The target is protein-glutamate methylesterase/protein-glutamine glutaminase 2, with the sequence: MNAKIKVLLVDDSAVVRQVLQQVLERDKNIEVIGAAADPIFAQLRMSKQWPDVIVLDVEMPRMDGITFLKKLMAERPTPVVMCSTLTSKGAQTSMKALAAGAVAVVAKPAVGVKEYLESAAGELIMEIKAAAKANMRNMPAATASAQSMALPAKFSADAVIPLRTGGVIAGANKIAALGTSTGGTQALEYVLTRLPRNCPGIVIVQHMPEKFTAAFAERLNSICELEILEAESGHQVAPGRALIAPGGKHMLLRRSGAQYFVEIMSGPPVNRHRPSVDVLFRSVAQAAGRNALGVIMTGMGDDGAKGLLEMRNAGALTIGQDERSCIVYGMPKEAAKIGAVTREISLERIPQCVLDMGASLTASAQRG

The starting design is a minibinder of 65 residues: SDYSGVEFTSKGLKKAYEKVLSQGKSDYDFLDVLRELLLENPEYEDEIESFFDFVLKQIALKENQ

In silico complex, binder last:
């Protein structure tokens, strides 16, 4: 049995375990090596045969899946995909799991195999395959010292003030666009918690189901200096604000005069995703051109690669997260392959790149 | 509490379950007993997990009433 991904399922519902097992066994590259009713049974099985990926239910009676996840990450970090109901409670618990080191979240089955295959099974299979390639050593840790080192507020304030008095307002008409998938919630948390309130306006796609993006934005808003919102049509993109595309919809950047705003649109999945990074990046290329920075980060697949190339061709600065710092070096790799990436940089350098773009006159003179 | 000497069969585990419930404890309390029994008796993993699933079904049935 070569190359099959060994998956352990942990869910307190026998029906859910049966549906997940039947769905996953349809894929020739996945082997379900166990389905445990509780973390205690999962731990015993893992001691005998360690899985490549764990699919973990967020809502188990009297059993704290978060406690299990924290213990797992301390003992032997293993990729975990959270499987959660599409509810506000499930979303909130899933955000805690992502903060504790889970790499992704997917919707779990509410009914039978056929209905799940038509709804979320493809996303589950894709996230398992991405998780199997995750470099768990690259799970970022939030630290105050990294924030202090990377983001001196004095440089940002000076750049904003001179540009506003000299015509073009620094950061006022500059846009950063970020695209992420598997491992992306950790990467975004790292970047966004290190940005001051005077950074350029930011638009973000994180591949994430409906309901979860609201909880994700709310959590980021509570820990960042920025205002972080799940986007609604008409929201202005402005310095100190980051907008996260809602799960289940697409987000486009629009321009009216000197101002940017977003439009939320229904439509089919693009590159099997909704929201799609390609949709966002294409809209940014059209609306912002050379006033944009595009950053493609950790995630599996190729969503965003073509859109980032369109941004580059429109004169935008385009950055790919480097392999060494990615949890999953997929989307940046595919973007680099087609010539979309001007420069590959480590996760640790991305916050400064966002700030440098907002203060481009000063930073450009130093960098040439 | 009286799980010393439990026979790891469907009948033995059911007897322990009913005893715990008769003490005024909950289905959830018996899940904790099963976790302890597993740690002490890992060779009976399959039997213990089968009954763990049975208790989970009882909880689901009671919560759906």

The site centres on a hydrophobic patch formed by I40, F41 and L44 on one target helix, with R45 and K48 at its edge. Beside it, the target's A35, A36 and A37 offer backbone groups for hydrogen bonding. Loop residues D12, D38, P61 and R62, with helical A14 and R17, complete the target surface, which the binder faces with its second and third helices. All structures and outcomes here are predictions from a structural model, plausible but untested by experiment.

The first variant carries E49T. In the starting design, E49 on the binder's third helix hydrogen bonds to the backbone of target A37, lies against A37 and F41, and forms a salt bridge with R45. The variant is a far poorer predicted binder, and the model cannot place it on the target with confidence. Threonine is probably too short to reach the backbone that glutamate contacts.

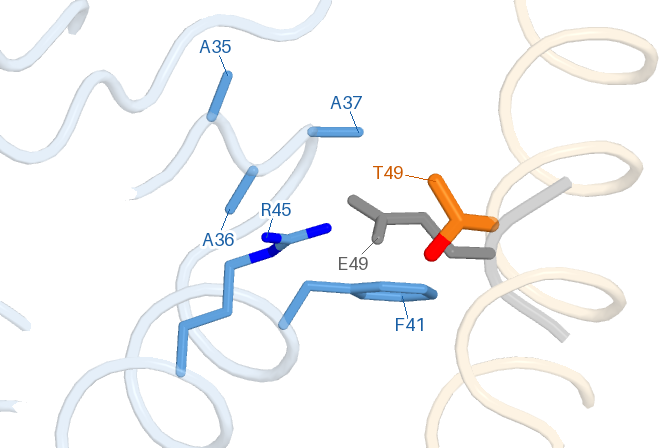
E49T beside target A35, A36, A37, F41 and R45, with the old side chain in gray, the new one in orange and target residues in blue. In every panel, a dashed line is a polar contact in that particular model; a bond that most other predictions lack is treated as absent in the text.

I48W, also made in the starting design, enlarges a binder residue that rests against target F41. The mutation is predicted to be severely damaging, and no reliable complex emerges. A likely explanation is that the space next to F41 accommodates isoleucine but not a bulky indole ring.

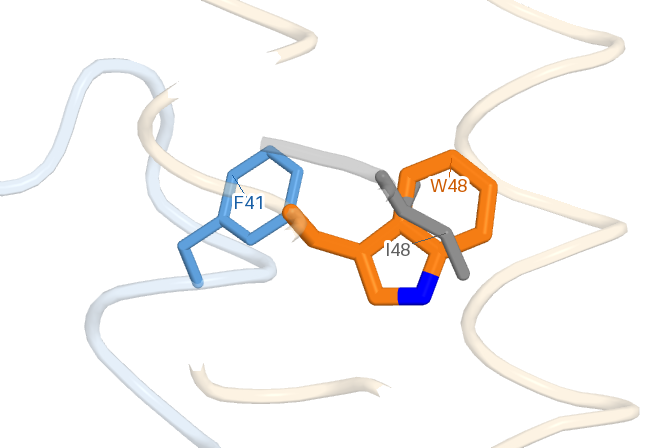
I48W and target F41, with the variant laid onto the earlier design's pose.

E49P replaces the glutamate that contacts target A37, F41 and R45 with proline. Predicted binding falls far below that of the starting design, with no dependable docking geometry. Proline has no polar side chain to offer the target, and it may also distort the third helix because it lacks a backbone NH.

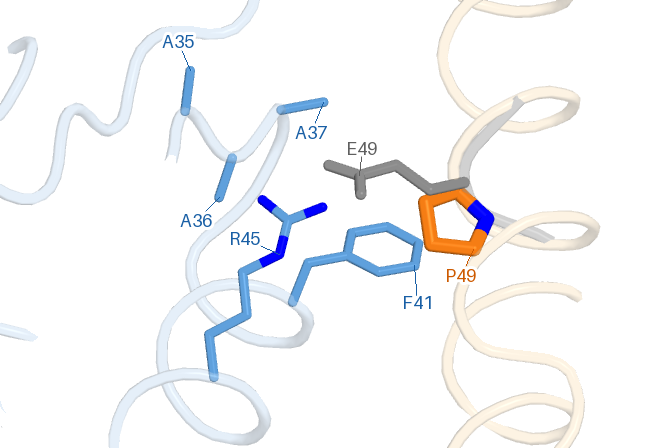
E49P superimposed on the earlier pose, near target A35, A36, A37, F41 and R45.

E49W puts an aromatic side chain where glutamate meets target F41 and the A37 backbone. This is a much poorer predicted binder than the starting design, and its position on the target is uncertain. Although tryptophan can stack with phenylalanine, its broad, rigid ring probably fits badly in a place occupied by a slender, flexible chain.

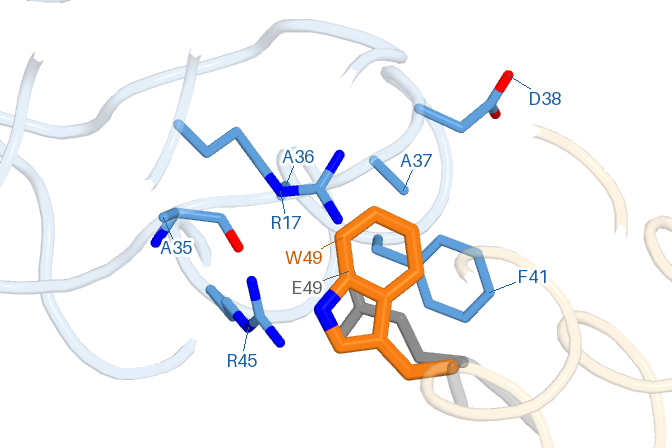
E49W on the earlier pose, among target residues including R17, A37, D38, F41 and R45.

E49R keeps a flexible side chain but reverses the charge that pairs with target R45. The change is predicted to be highly damaging, and the model settles on no convincing arrangement. Arginine may be repelled by R45, and may be too long to meet the target backbone as glutamate does. The starting design remains the best so far.

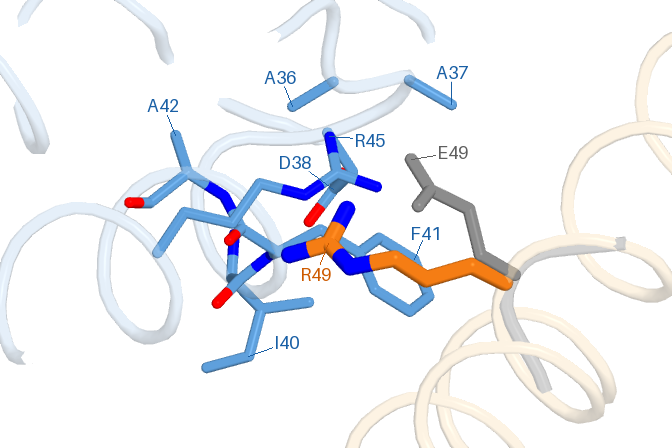
E49R overlaid on the earlier pose, with target residues including A37, D38, F41 and R45.

E7P/E49Q combines two mutations. Binder E7 lies in a loop with no lasting target contact, while E49 engages target A37, F41 and R45. The variant is a far better predicted binder and becomes the best design so far, so both mutations are carried forward.

Q49 hydrogen bonds to the backbone of target A35 as well as A37, and nestles against A36, A37 and F41. Binder E45 gains packing against target F41 and R45. The salt bridge from position 49 is lost, as are those from binder D29 and D32 to target R62. Glutamine has the reach of glutamate, but its amide can donate hydrogen bonds as well as accept them, which probably suits an exposed stretch of backbone. P7 still makes no steady contact, but it could stiffen its loop, and this comparison cannot divide the credit.

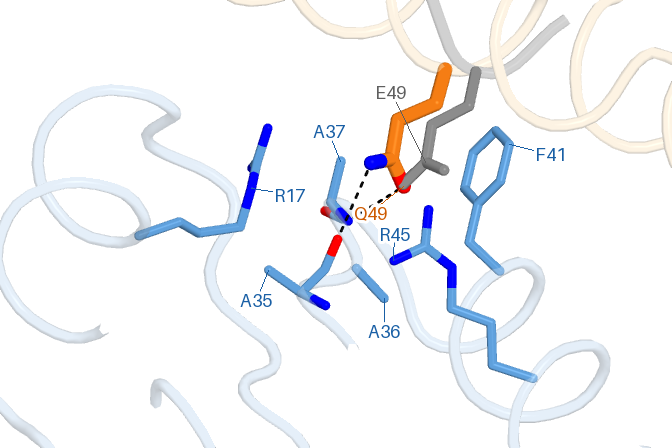
E49Q with target R17, A35, A36, A37, F41 and R45.

D53K alters the aspartate one helical turn past Q49, which forms a salt bridge with target R17. Relative to the new best design, it is predicted to be very damaging, and no trustworthy complex is obtained. The likely cause is that an attraction to R17 gives way to repulsion between positive charges. D53 is retained.

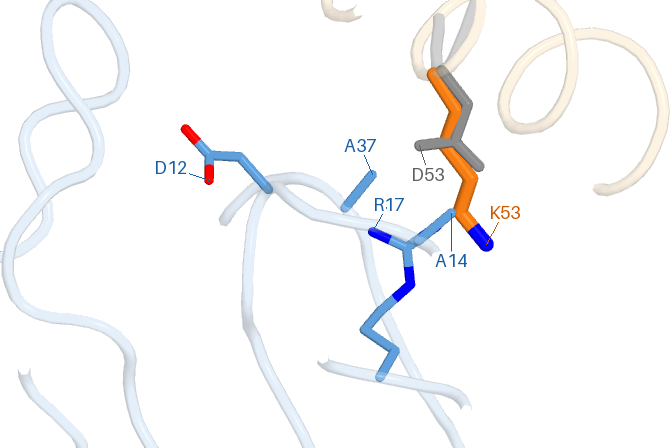
D53K placed on the earlier pose, beside target D12, A14, R17 and A37.

E45M/Q49E changes two residues of the third helix. Binder E45 lies against target F41, L44 and R45 and pairs with the charges of R45 and K48, while Q49 holds the target backbone at A35 and A37. Together the mutations are predicted to be tolerated, with essentially no net change, and neither is kept.

M45 preserves the packing without the salt bridges. E49 gives up target A35 and A36 but recovers its salt bridge to R45, and binder D29 and D32 pair with target R62 again. One reading is that a gain from the hydrophobic residue at 45 offsets a loss at 49, although the two effects are not separated here.

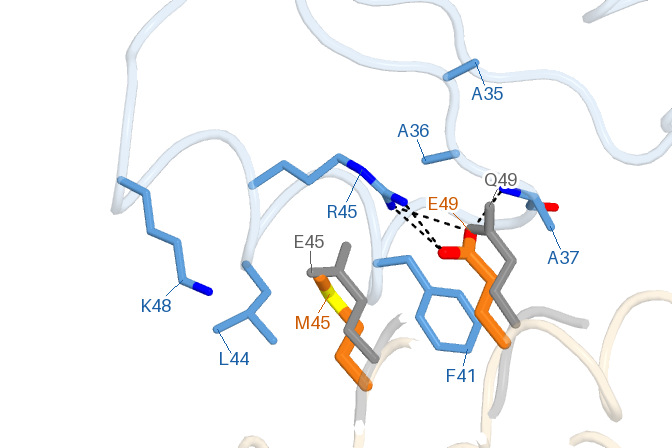
E45M/Q49E with target A35, A36, A37, F41, L44, R45 and K48.

E45I leaves Q49 in place and replaces only the glutamate that touches target F41, L44, R45 and K48. The mutation is predicted to be advantageous and joins the best design so far. I45 covers F41, L44 and R45, the glutamate's salt bridges disappear, and binder Q49 gains a hydrogen bond to target R45. A nonpolar side chain probably suits this patch because it can pack there without the cost of stripping water from a carboxylate.

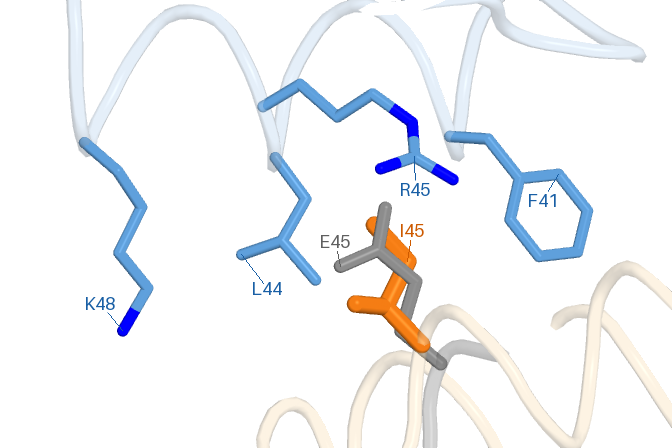
E45I next to target F41, L44, R45 and K48.

L38V shortens a residue on the binder's second helix that at this stage contacts target I40, F41 and L44. The result is a better predicted binder, and V38 is carried forward. Valine keeps F41 and L44 but no longer reaches I40. Meanwhile, binder R35 comes to lie against target D38, and binder P42 loses touch with target L44. The smaller side chain may let the helix sit more comfortably, though the contacts alone do not clearly explain the gain.

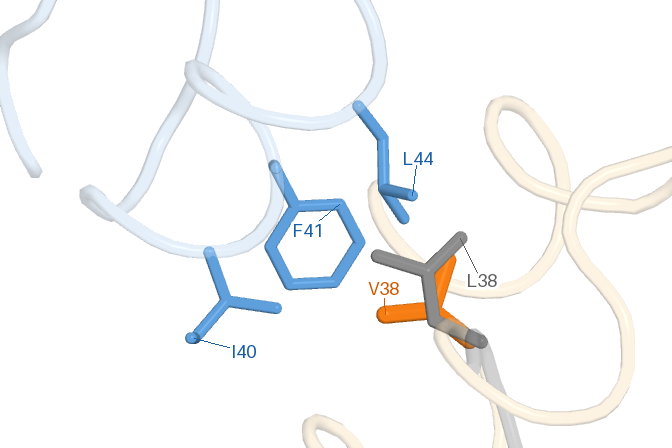
L38V facing target I40, F41 and L44.

Q49M removes the amide that hydrogen bonds to target R45 and to the backbone of A35 and A37, while keeping a similar length. This variant is a poorer predicted binder, so Q49 stays. Methionine still fits against target A35, A36, A37 and F41, but the hydrogen bonds are gone, as is the packing of binder R35 against target D38. The comparison suggests that a slender chain is enough to occupy this position, and that the polar tip adds something packing cannot replace.

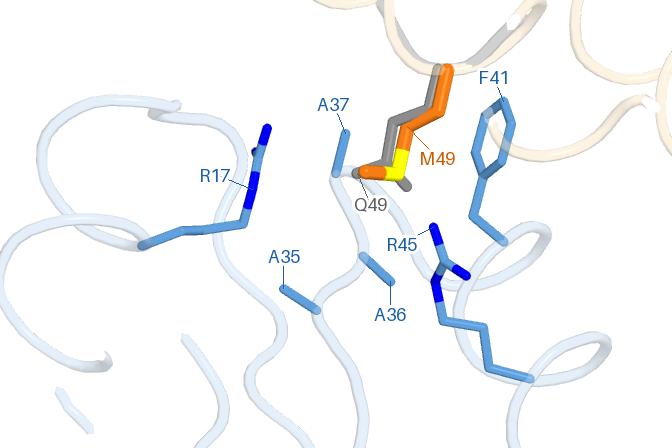
Q49M among target R17, A35, A36, A37, F41 and R45.

S10E adds a negative charge to the binder's first helix, where serine has no persistent contact with the target. Predicted binding is about the same, and the mutation is not adopted. The glutamate finds no steady partner on the target either, which probably explains the lack of effect.

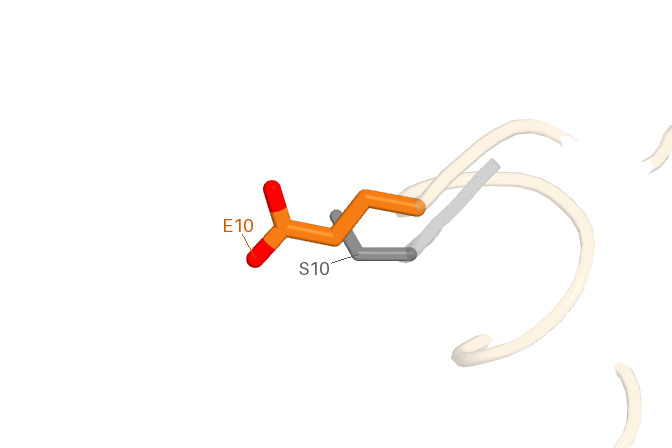
S10E, with no target residue near enough to be drawn.

I48R/Q49I replaces both the isoleucine that leans on target F41 and the glutamine that bonds to target A35, A37 and R45. The pair is predicted to be severely damaging, leaves the binder without a reliable placement, and is dropped. Either mutation could be responsible: arginine brings a charge to the hydrophobic patch, while isoleucine is short and branched, like threonine, and has no hydrogen-bonding side chain.

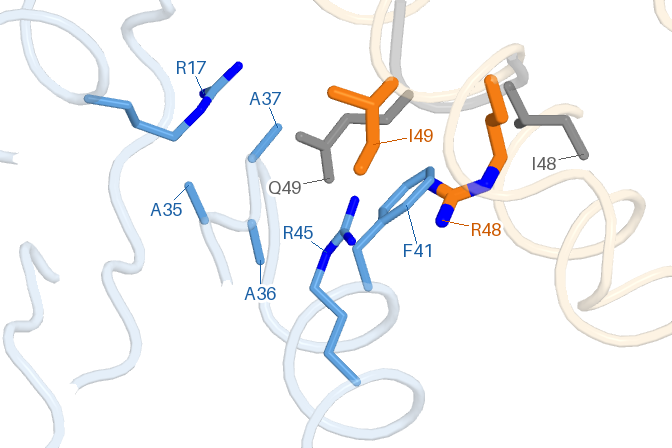
I48R/Q49I laid onto the earlier pose, with target R17, A35, A36, A37, F41 and R45.

A60K changes an alanine late in the binder's third helix that makes no regular contact with the target. The mutation is predicted to be tolerated but brings no advantage, so A60 stays. Lysine also fails to engage the target, and presumably points into solvent.

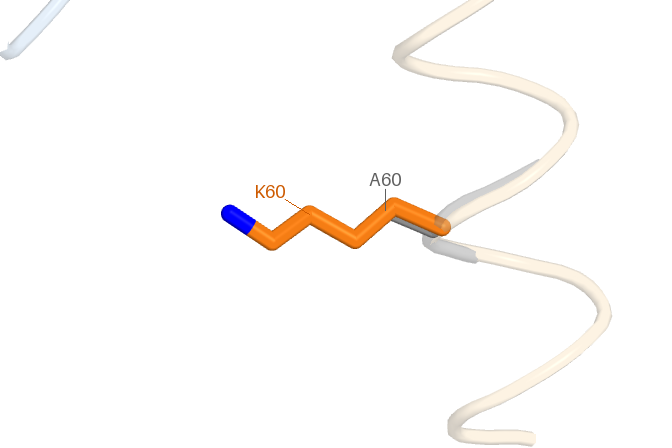
A60K, with no target residue within drawing range.

Y28E replaces a tyrosine on the binder's second helix that lies against target P61 and R62. The variant is neither a better nor a poorer predicted binder, and Y28 is kept. E28 forms a salt bridge with target R62 in place of the ring's packing. Binder E63 also pairs with that arginine and I59 packs against it, while D32 loses its salt bridge. The gains and losses appear to cancel, suggesting that R62 can be engaged in several comparable ways.

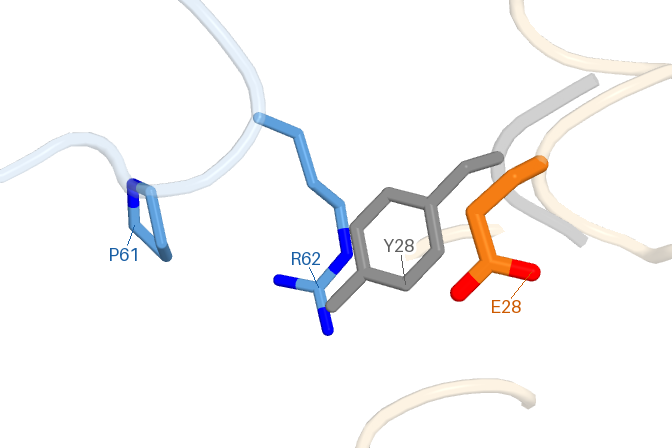
Y28E beside target P61 and R62.

The best design overall carries E7P/L38V/E45I/E49Q. It is a far better predicted binder than the starting design, and its interface is modelled with confidence. Its sequence is: SDYSGVPFTSKGLKKAYEKVLSQGKSDYDFLDVLRELVLENPEYIDEIQSFFDFVLKQIALKENQ

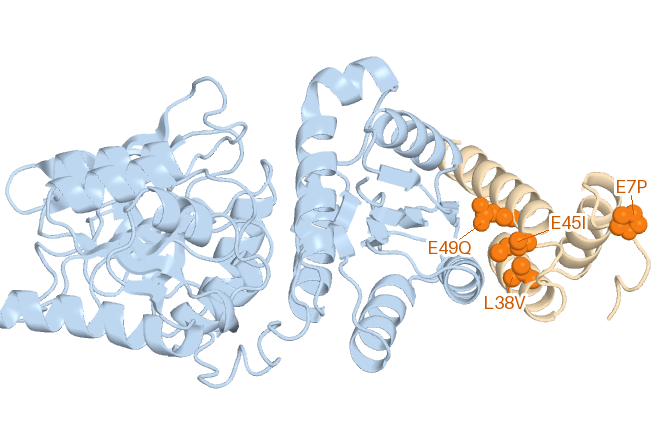
The final complex, with the target in pale blue, the binder in pale orange and the side chains changed by E7P/L38V/E45I/E49Q as orange spheres.

Against this target, the predictions favor a closely fitted hydrophobic surface around F41. Binder V38, I45, I48 and F52 all touch that ring, and L39 covers target I40 and L44. Modest aliphatic side chains do well: valine is preferred to leucine at binder position 38, isoleucine to glutamate at 45, and isoleucine to tryptophan at 48. At position 49, they favor a slender side chain of medium length with a polar tip, best supplied by glutamine, which bonds to the target backbone at A35 and A37.

Around this core, the modelled charges are complementary. Binder D53 pairs with target R17, D46 with R45, R35 with D38, and D29 and D32 with R62, although the R62 pairings come and go. Salt bridges alone are a poor guide, since some are lost as predicted binding improves. The changes to avoid are a positive charge at binder position 49 or 53, a bulky ring at 48 or 49, and proline or a short, branched side chain at 49. Positions 10, 28 and 60 accept the substitutions tried, but with no predicted gain.